# Minibinder mutations at the surface of a Microbispora ABM domain

The site on the target, an ABM domain-containing protein from Microbispora, posed a problem of mixed chemistry. Its strands, helices and adjoining loop placed hydrophobic side chains among charged and polar groups, so a binder had to cover the former while replacing the water lost by the latter. The starting design was a helical minibinder of 77 residues. All structures and outcomes described here are computed predictions that have not been verified by experiment.

Target sequence: MNVRKVVGYPLESSVRGVDVPSVVKINVLTVPEEMRRELEKRFASRAGMVESADGFEWFELLRPVEGGDRYLVYTRWRSEEDFRRWQESRAFQAGHARAAAEAAAQGQGHGQDQGQGQDQGQGQGQGHGHGHGGPAATDSELWTFEVVESAGPKQDD

Starting binder sequence: LPESTRRGAREVAASLIPQEAEKLKEIARKVLEAPTVSDYRFQLGNFLGFGTPFPAAGSDEEFRATAAEVLRILEAQ

Here is the predicted structure of the unmutated complex.
Amino acid sequence: MNVRKVVGYPLESSVRGVDVPSVVKINVLTVPEEMRRELEKRFASRAGMVESADGFEWFELLRPVEGGDRYLVYTRWRSEEDFRRWQESRAFQAGHARAAAEAAAQGQGHGQDQGQGQDQGQGQGQGHGHGHGGPAATDSELWTFEVVESAGPKQDD
Amino acid sequence: LPESTRRGAREVAASLIPQEAEKLKEIARKVLEAPTVSDYRFQLGNFLGFGTPFPAAGSDEEFRATAAEVLRILEAQ
Repeated sequence: MNVRKVVGYPLESSVRGVDVPSVVKINVLTVPEEMRRELEKRFASRAGMVESADGFEWFELLRPVEGGDRYLVYTRWRSEEDFRRWQESRAFQAGHARAAAEAAAQGQGHGQDQGQGQDQGQGQGQGHGHGHGGPAATDSELWTFEVVESAGPKQDD
Repeated sequence: LPESTRRGAREVAASLIPQEAEKLKEIARKVLEAPTVSDYRFQLGNFLGFGTPFPAAGSDEEFRATAAEVLRILEAQ
């Protein structure tokens, strides 16, 4: 029997400023049938770096099967502040990559890609636009939730 | 606003069908009134994808300026 030395002391990572709930941020995307495969390809090419973000908890791109017809870009964060910090970090890195790309455009030999802040949430491709010139989704809603109750697989204890 | 950002805003606006343009105008107006923009960075990144000027807008000030420019272009159409 391998007993963690913190027996009976669950690692209560939920005790993070006591009053701060975890949050879920969802983009609800309306995607025409003919654009579904393209949307999924764009998200797959963004194979996420978000897993290392402080406060990140979960990501899923959900394809509708029954009961509805819209995709959900689901993310969960330890707190609203952690979500905002991640967005600001991505923006900072994206801005630097763009400035570096603009500087390199005068010489060329840009070997470093602009994927410095590779992450989920958007299809940060390799600086080349997609072939049909427009978004895959035709509509978007942003839903925000506080997590009231949750359960996950039991960690080894 | 950097010229590459202005060019990107024109390119995005030119690539949208009317339904997408109306939604983007709606979001841009919210960005201009919002006290923080992180939600809209997330929304627009998923809605528009890469190749737009919004995900590359580094500061919140630049992000709002990008929204204003896109809104100006779309309303002129």

All mutations were made in the binder, and each mutant was compared with the working design, meaning the best design up to that point.

1. The first mutant combined P2Q, S15Y and G45Q. Loop residue P2 had no stable contact, S15 in helix 1 grazed target G134, and G45 in helix 3 grazed target R46. This variant was predicted to be a much weaker binder than the starting design and was dropped. It could not be placed reliably on the target. Larger side chains at 15 or 45 may have crowded the interface, but their effects were not separated.

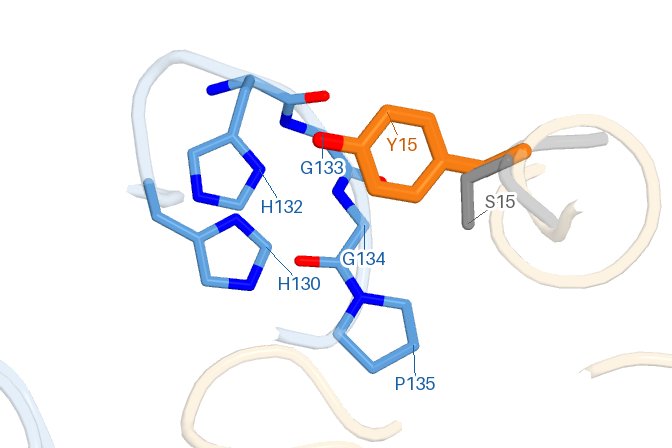
S15Y overlaid on the earlier pose, with the old side chain gray, the new one orange, and target H130, H132, G133, G134 and P135 blue. Throughout, dashed lines are the polar contacts of just the one model drawn; the discussion ignores those that don't recur across predictions.

2. Q43N was paired with F50P. In helix 3, Q43 hydrogen-bonded to target S140, including its backbone, and rested against L142, while loop residue F50 brushed target R42. The binder bearing both mutations was expected to stick far worse than the working design, and no dependable pose emerged. Asparagine is one methylene shorter than glutamine and may have failed to reach the strand, although proline could also have distorted the loop.

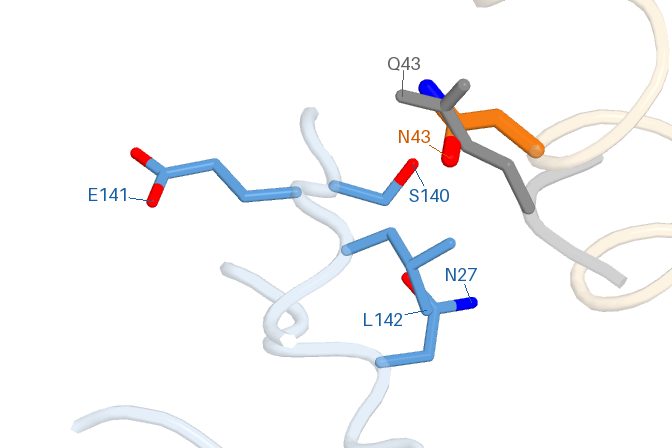
Q43N with target N27, S140, E141 and L142.

3. E20Q neutralized a helix 2 side chain that lay against target P135 and T138. Carrying it, the binder was predicted to bind more strongly, and it became the working design. The pose shifted, and Q20 kept that packing while adding hydrogen bonds to the backbone of target P135 and A137. An amide can donate hydrogen bonds to backbone carbonyls, whereas a carboxylate cannot, which probably explained the gain.

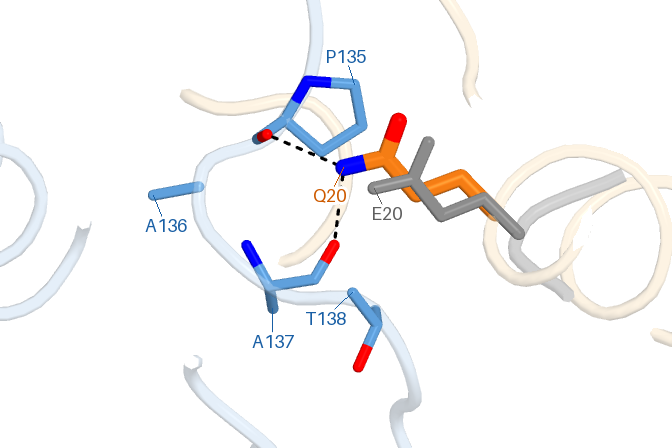
E20Q with target P135, A136, A137 and T138.

4. Q20M replaced that backbone-bonding amide with a nonpolar side chain of similar length. In the model, it rendered the binder less sticky, so Q20 stayed. M20 still lay against target P135 and T138, but the hydrogen bonds disappeared, the pose moved, and binder L16 lost its contact with target P135. Filling the space was apparently only part of glutamine's contribution.

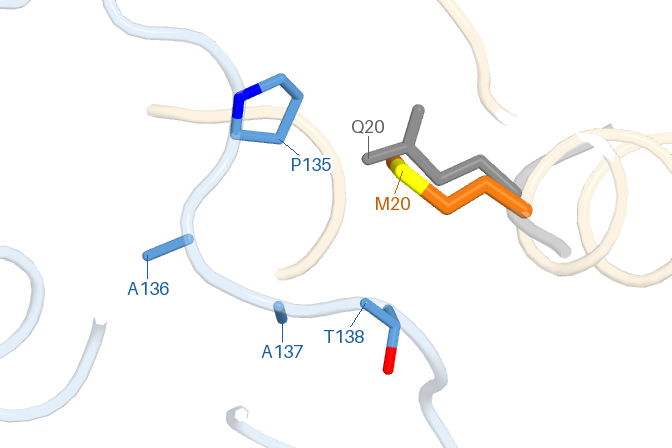
Q20M with target P135, A136, A137 and T138.

5. V12L and N46L were introduced together. V12 in helix 1 had no lasting contact, while N46 in helix 3 sat against target N27, F43 and V73. The pair favored predicted binding and was carried forward. In a shifted pose, L46 met the same target residues and L12 still made no lasting contact. Leucine may have suited the hydrophobic F43 and V73, or L12 may have steadied its own helix, but neither mutation could be credited alone.

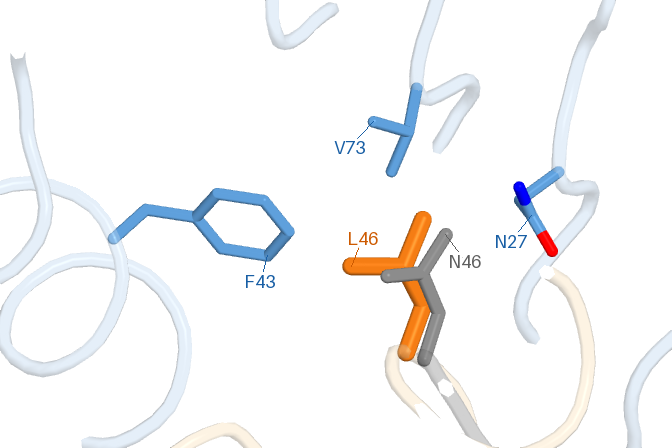
N46L with target N27, F43 and V73.

6. Q19L altered a helix 2 residue that only skimmed target T138. Applied to the working design, it was computed to be roughly binding-neutral and was not kept. The pose moved and binder F50 lost its packing against target R46. L19 itself still only skimmed T138, probably burying too little surface to benefit from being hydrophobic.

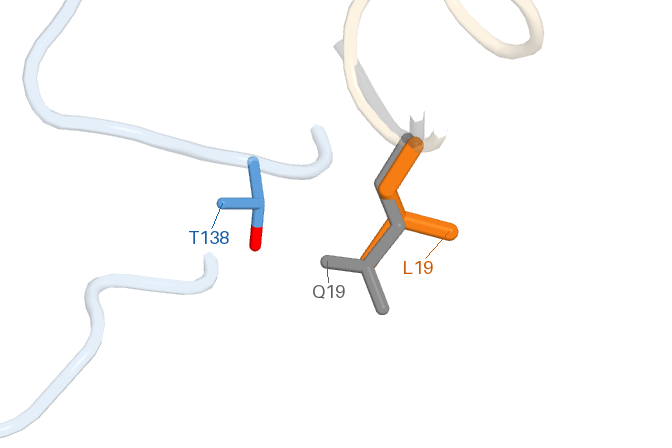
Q19L with target T138.

7. Q19R changed the same peripheral residue, while L46N restored asparagine opposite target N27, F43 and V73. The variant was predicted to be about as effective a binder as the working design, which was retained. R19 packed against target T138, and N46 kept leucine's partners. Binder R41 gained contact with target Q87 and A91, and binder Q43 gained a backbone hydrogen bond with target N27, whereas binder F42 lost target N27, W86 and Q87. These gains and losses may have offset one another.

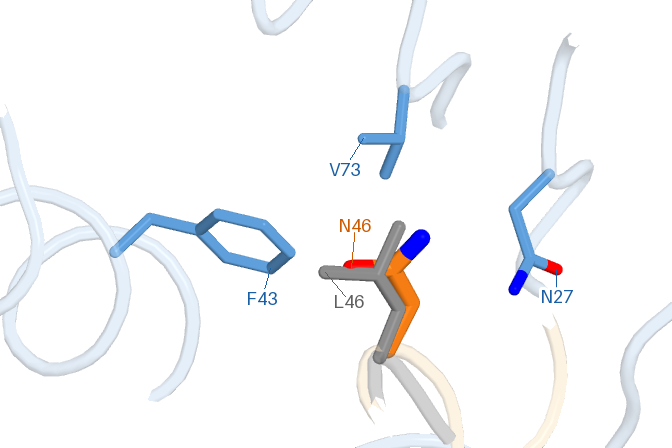
L46N with target N27, F43 and V73.

8. This mutant carried P2W, F42S and P55D. Of the loop prolines, P2 grazed target E102 and P55 had no stable contact, while F42 in helix 3 lay against target K25, N27, T75, F83, W86, Q87 and L142. The binder bearing these mutations was expected to stick better than the working design, and replaced it. S42 hydrogen-bonded to target N27 and stayed against F83, W2 packed against target R98, and D55 brushed target R90 and A94. Binder A56 also reached target R98, and binder R41 met target Q87 and A91. The new hydrogen bond and helix contacts plausibly outweighed the lost aromatic packing, although no mutation was isolated.

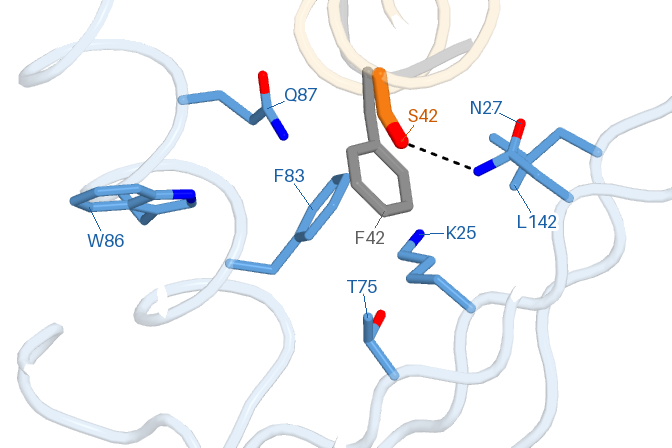
F42S with target K25, N27, T75, F83, W86, Q87 and L142.

9. I17V was combined with F47Y. Loop residue I17 lightly touched target T138, and F47 in helix 3 lay along target A137, T138, D139 and S140. Carrying both, the binder was predicted to be far weaker, with no reliable bound arrangement. The tyrosine hydroxyl may have lacked room or a partner against the strand, though valine could also have loosened the binder's own packing.

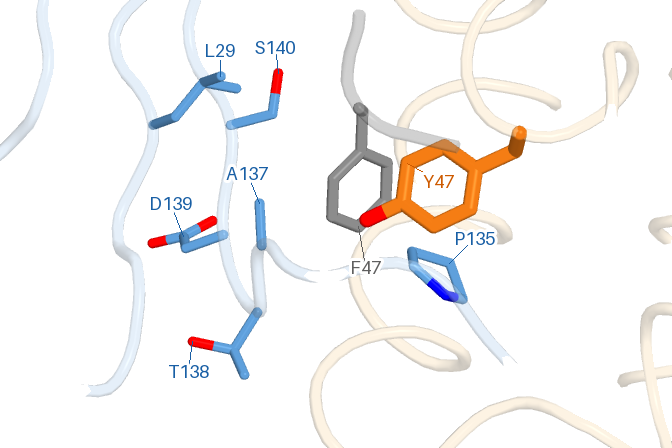
F47Y overlaid on the earlier pose, with target L29, P135 and A137 to S140.

10. S42H and G58W enlarged two small residues. S42 hydrogen-bonded to target N27 and touched F83, while loop residue G58 skimmed target A91, F92 and G95. The mutations rendered the binder much less sticky in the model and left its position uncertain. Position 42 had previously housed phenylalanine, so bulk alone was an unlikely problem there. Mismatched hydrogen bonding by histidine or crowding by tryptophan was more plausible.

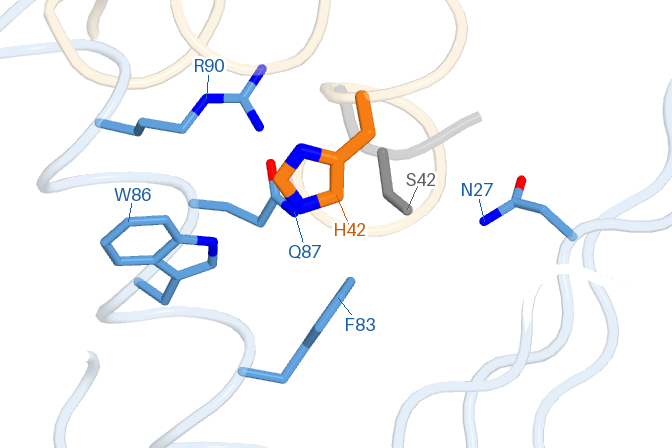
S42H overlaid on the earlier pose, with target N27, F83, W86, Q87 and R90.

11. K23R accompanied L46N. K23 in helix 2 lay against target D139 and S140, forming a salt bridge to the first and a hydrogen bond to the backbone of the second, and L46 met target N27, F43 and V73. The pair had a roughly neutral influence on predicted binding and was not adopted. R23 preserved the salt bridge and hydrogen bond, as a flexible cation might, while N46 retained only target N27. This suggested that leucine's hydrophobic contacts were not essential.

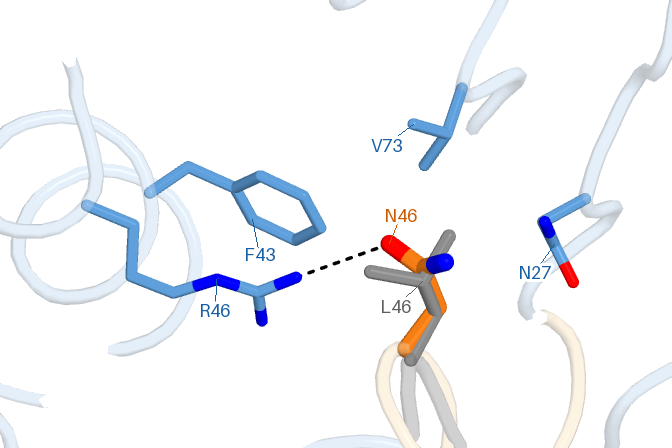
L46N with target N27, F43, R46 and V73.

12. F50P was made alone, at a loop residue that now grazed target R46. Applied to the working design, it was computed to be about binding-neutral and was left out. P50 made only glancing contact with target R42 and R46. This tolerance pointed to Q43N as the likelier cause of the loss in mutant 2, although the surrounding sequence had since changed.

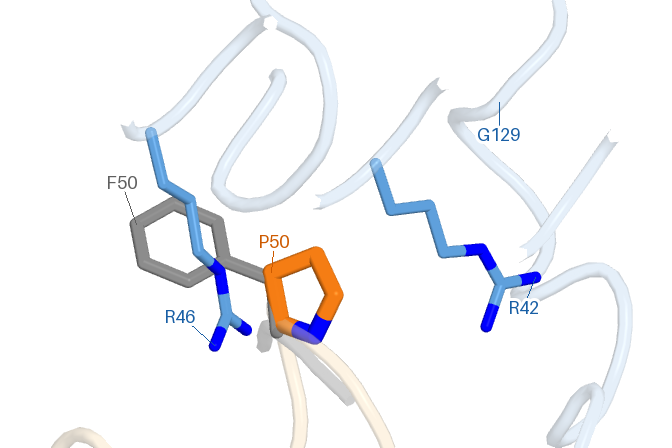
F50P with target R42, R46 and G129.

13. E11R and Q19R were combined with F50P. E11 in helix 1 had no persistent contact, Q19 now rested against target T138, and F50 grazed target R46. This variant was predicted to bind about as effectively as the working design, which stayed. R19 maintained the contact with T138, and neither R11 nor P50 engaged the target steadily, so the changes probably lay too far toward the edge to matter.

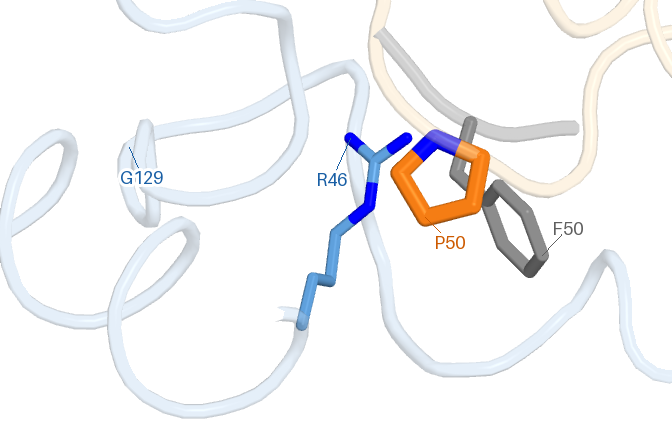
F50P with target R46 and G129.

14. L16R was paired with K23H. Loop residue L16 covered target P135, and K23 bonded to target D139 and the S140 backbone. The binder bearing them was expected to stick far worse, and no trustworthy pose was obtained. Histidine, shorter and mostly uncharged, may have lost the salt bridge that lysine and arginine both formed. Alternatively, a charge at 16 may have been ill suited to the nonpolar proline ring.

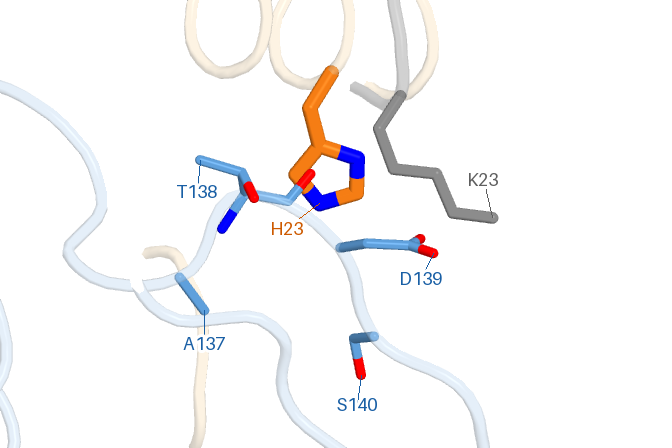
K23H with target A137, T138, D139 and S140.

15. L16F, Q20N and F47M all faced one stretch of the target. L16 touched target P135, Q20 bonded to the backbone of target P135 and A137, and F47 covered target A137 to S140. Carrying these mutations, the binder was predicted to be much weaker and could not be positioned with confidence. A shortened amide, a lost aromatic face or extra bulk at 16 could each have contributed.

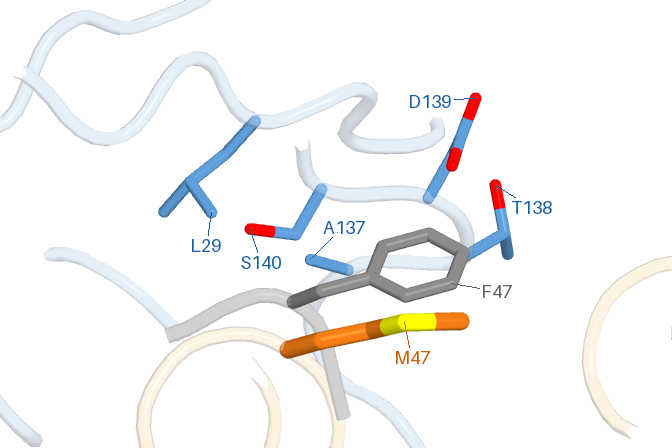
F47M with target L29 and A137 to S140.

16. Q19R and F50P were tested as a pair, replacing residues that rested against target T138 and brushed target R46, respectively. They left the modelled binder about as sticky as before and were not retained. R19 kept T138 and added packing and a salt bridge with target D139, while P50 skimmed target R46, G127 and H128. The salt bridge brought no evident gain, perhaps because water competes well for exposed charges.

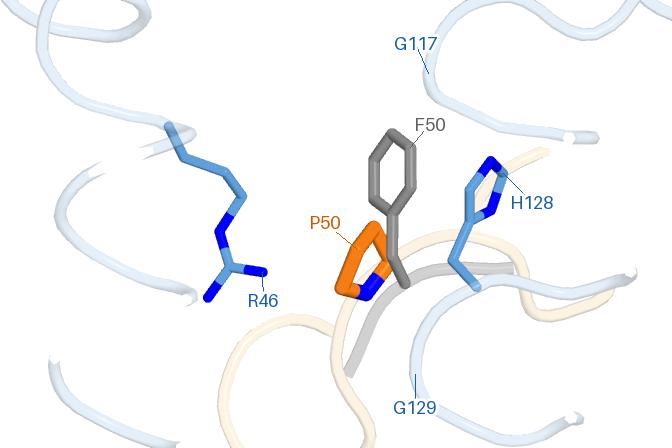
F50P with target R46, G117, H128 and G129.

17. D39A and L46K both altered helix 3. D39 formed a salt bridge with target K25 and touched L142, though it lay near the like-charged E80, and L46 met target N27, F43 and V73. The mutations strongly disfavored predicted binding and gave no well-defined complex. Removing the salt bridge, or placing lysine's charge on a largely hydrophobic patch that had accepted neutral leucine and asparagine, could have accounted for this.

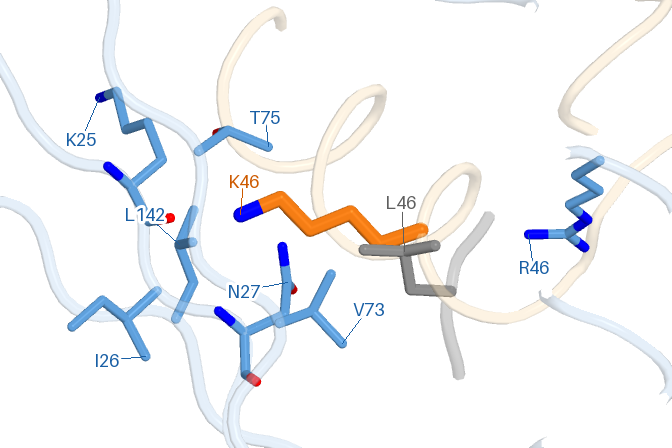
L46K overlaid on the earlier pose, with target K25, N27, R46, V73, T75 and L142.

18. S4D, F47N and A56Y were made together. S4 in helix 1 grazed target R98, loop residue A56 packed against that same arginine, and F47 covered target A137 to S140. Applied to the working design, the set was computed to disfavor binding heavily, leaving no credible pose. Asparagine probably could not replace the broad face of phenylalanine, although crowding by Y56 or an effect of D4 was not excluded.

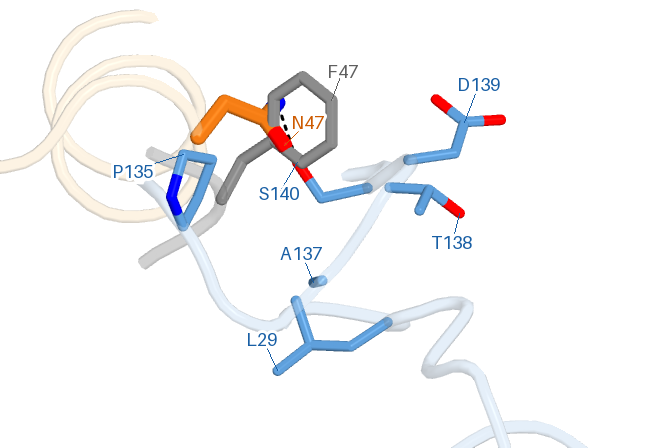
F47N with target L29, P135 and A137 to S140.

The best design overall was mutant 8, which differed from the start by P2W, V12L, E20Q, F42S, N46L and P55D. It was predicted to bind far better than the starting design, and its interface was modelled with confidence.

Final binder sequence: LWESTRRGARELAASLIPQQAEKLKEIARKVLEAPTVSDYRSQLGLFLGFGTPFDAAGSDEEFRATAAEVLRILEAQ

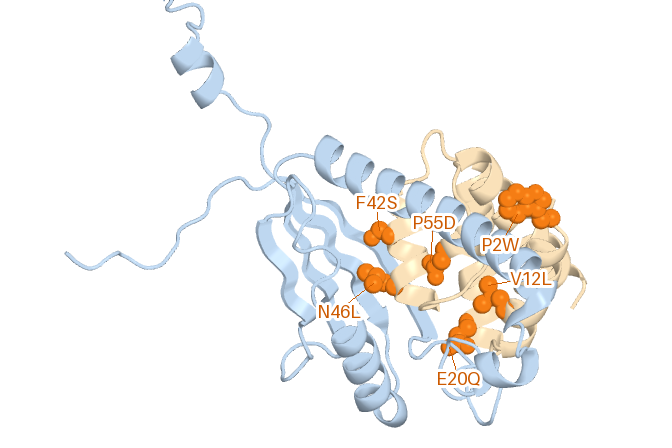
The whole final complex, with the target pale blue, the binder pale orange and the side chains that differ from the start as orange spheres.

The predictions favored a binder whose helices 2 and 3 engaged the target from P135 to L142, particularly along its backbone. The clearest preference was for glutamine at binder position 20, where it formed hydrogen bonds that glutamate and methionine did not. Combined mutations supported, less directly, glutamine at 43 for target S140, lysine or arginine at 23 for target D139, leucine at 16 over target P135, and phenylalanine at 47 along the strand.

Elsewhere, the favored design paired binder D39 with target K25 and binder S42 with target N27, kept position 46 uncharged, and surrounded target R98 with binder W2, T5, A56 and E62. Binder positions 11, 19 and 50 tolerated the substitutions tried but offered no gain. The predictions argued against combinations that shortened the amides at 20 or 43, replaced F47, removed the charges at 23 or 39, put positive charge at 16 or 46, or added bulk at G45 or G58.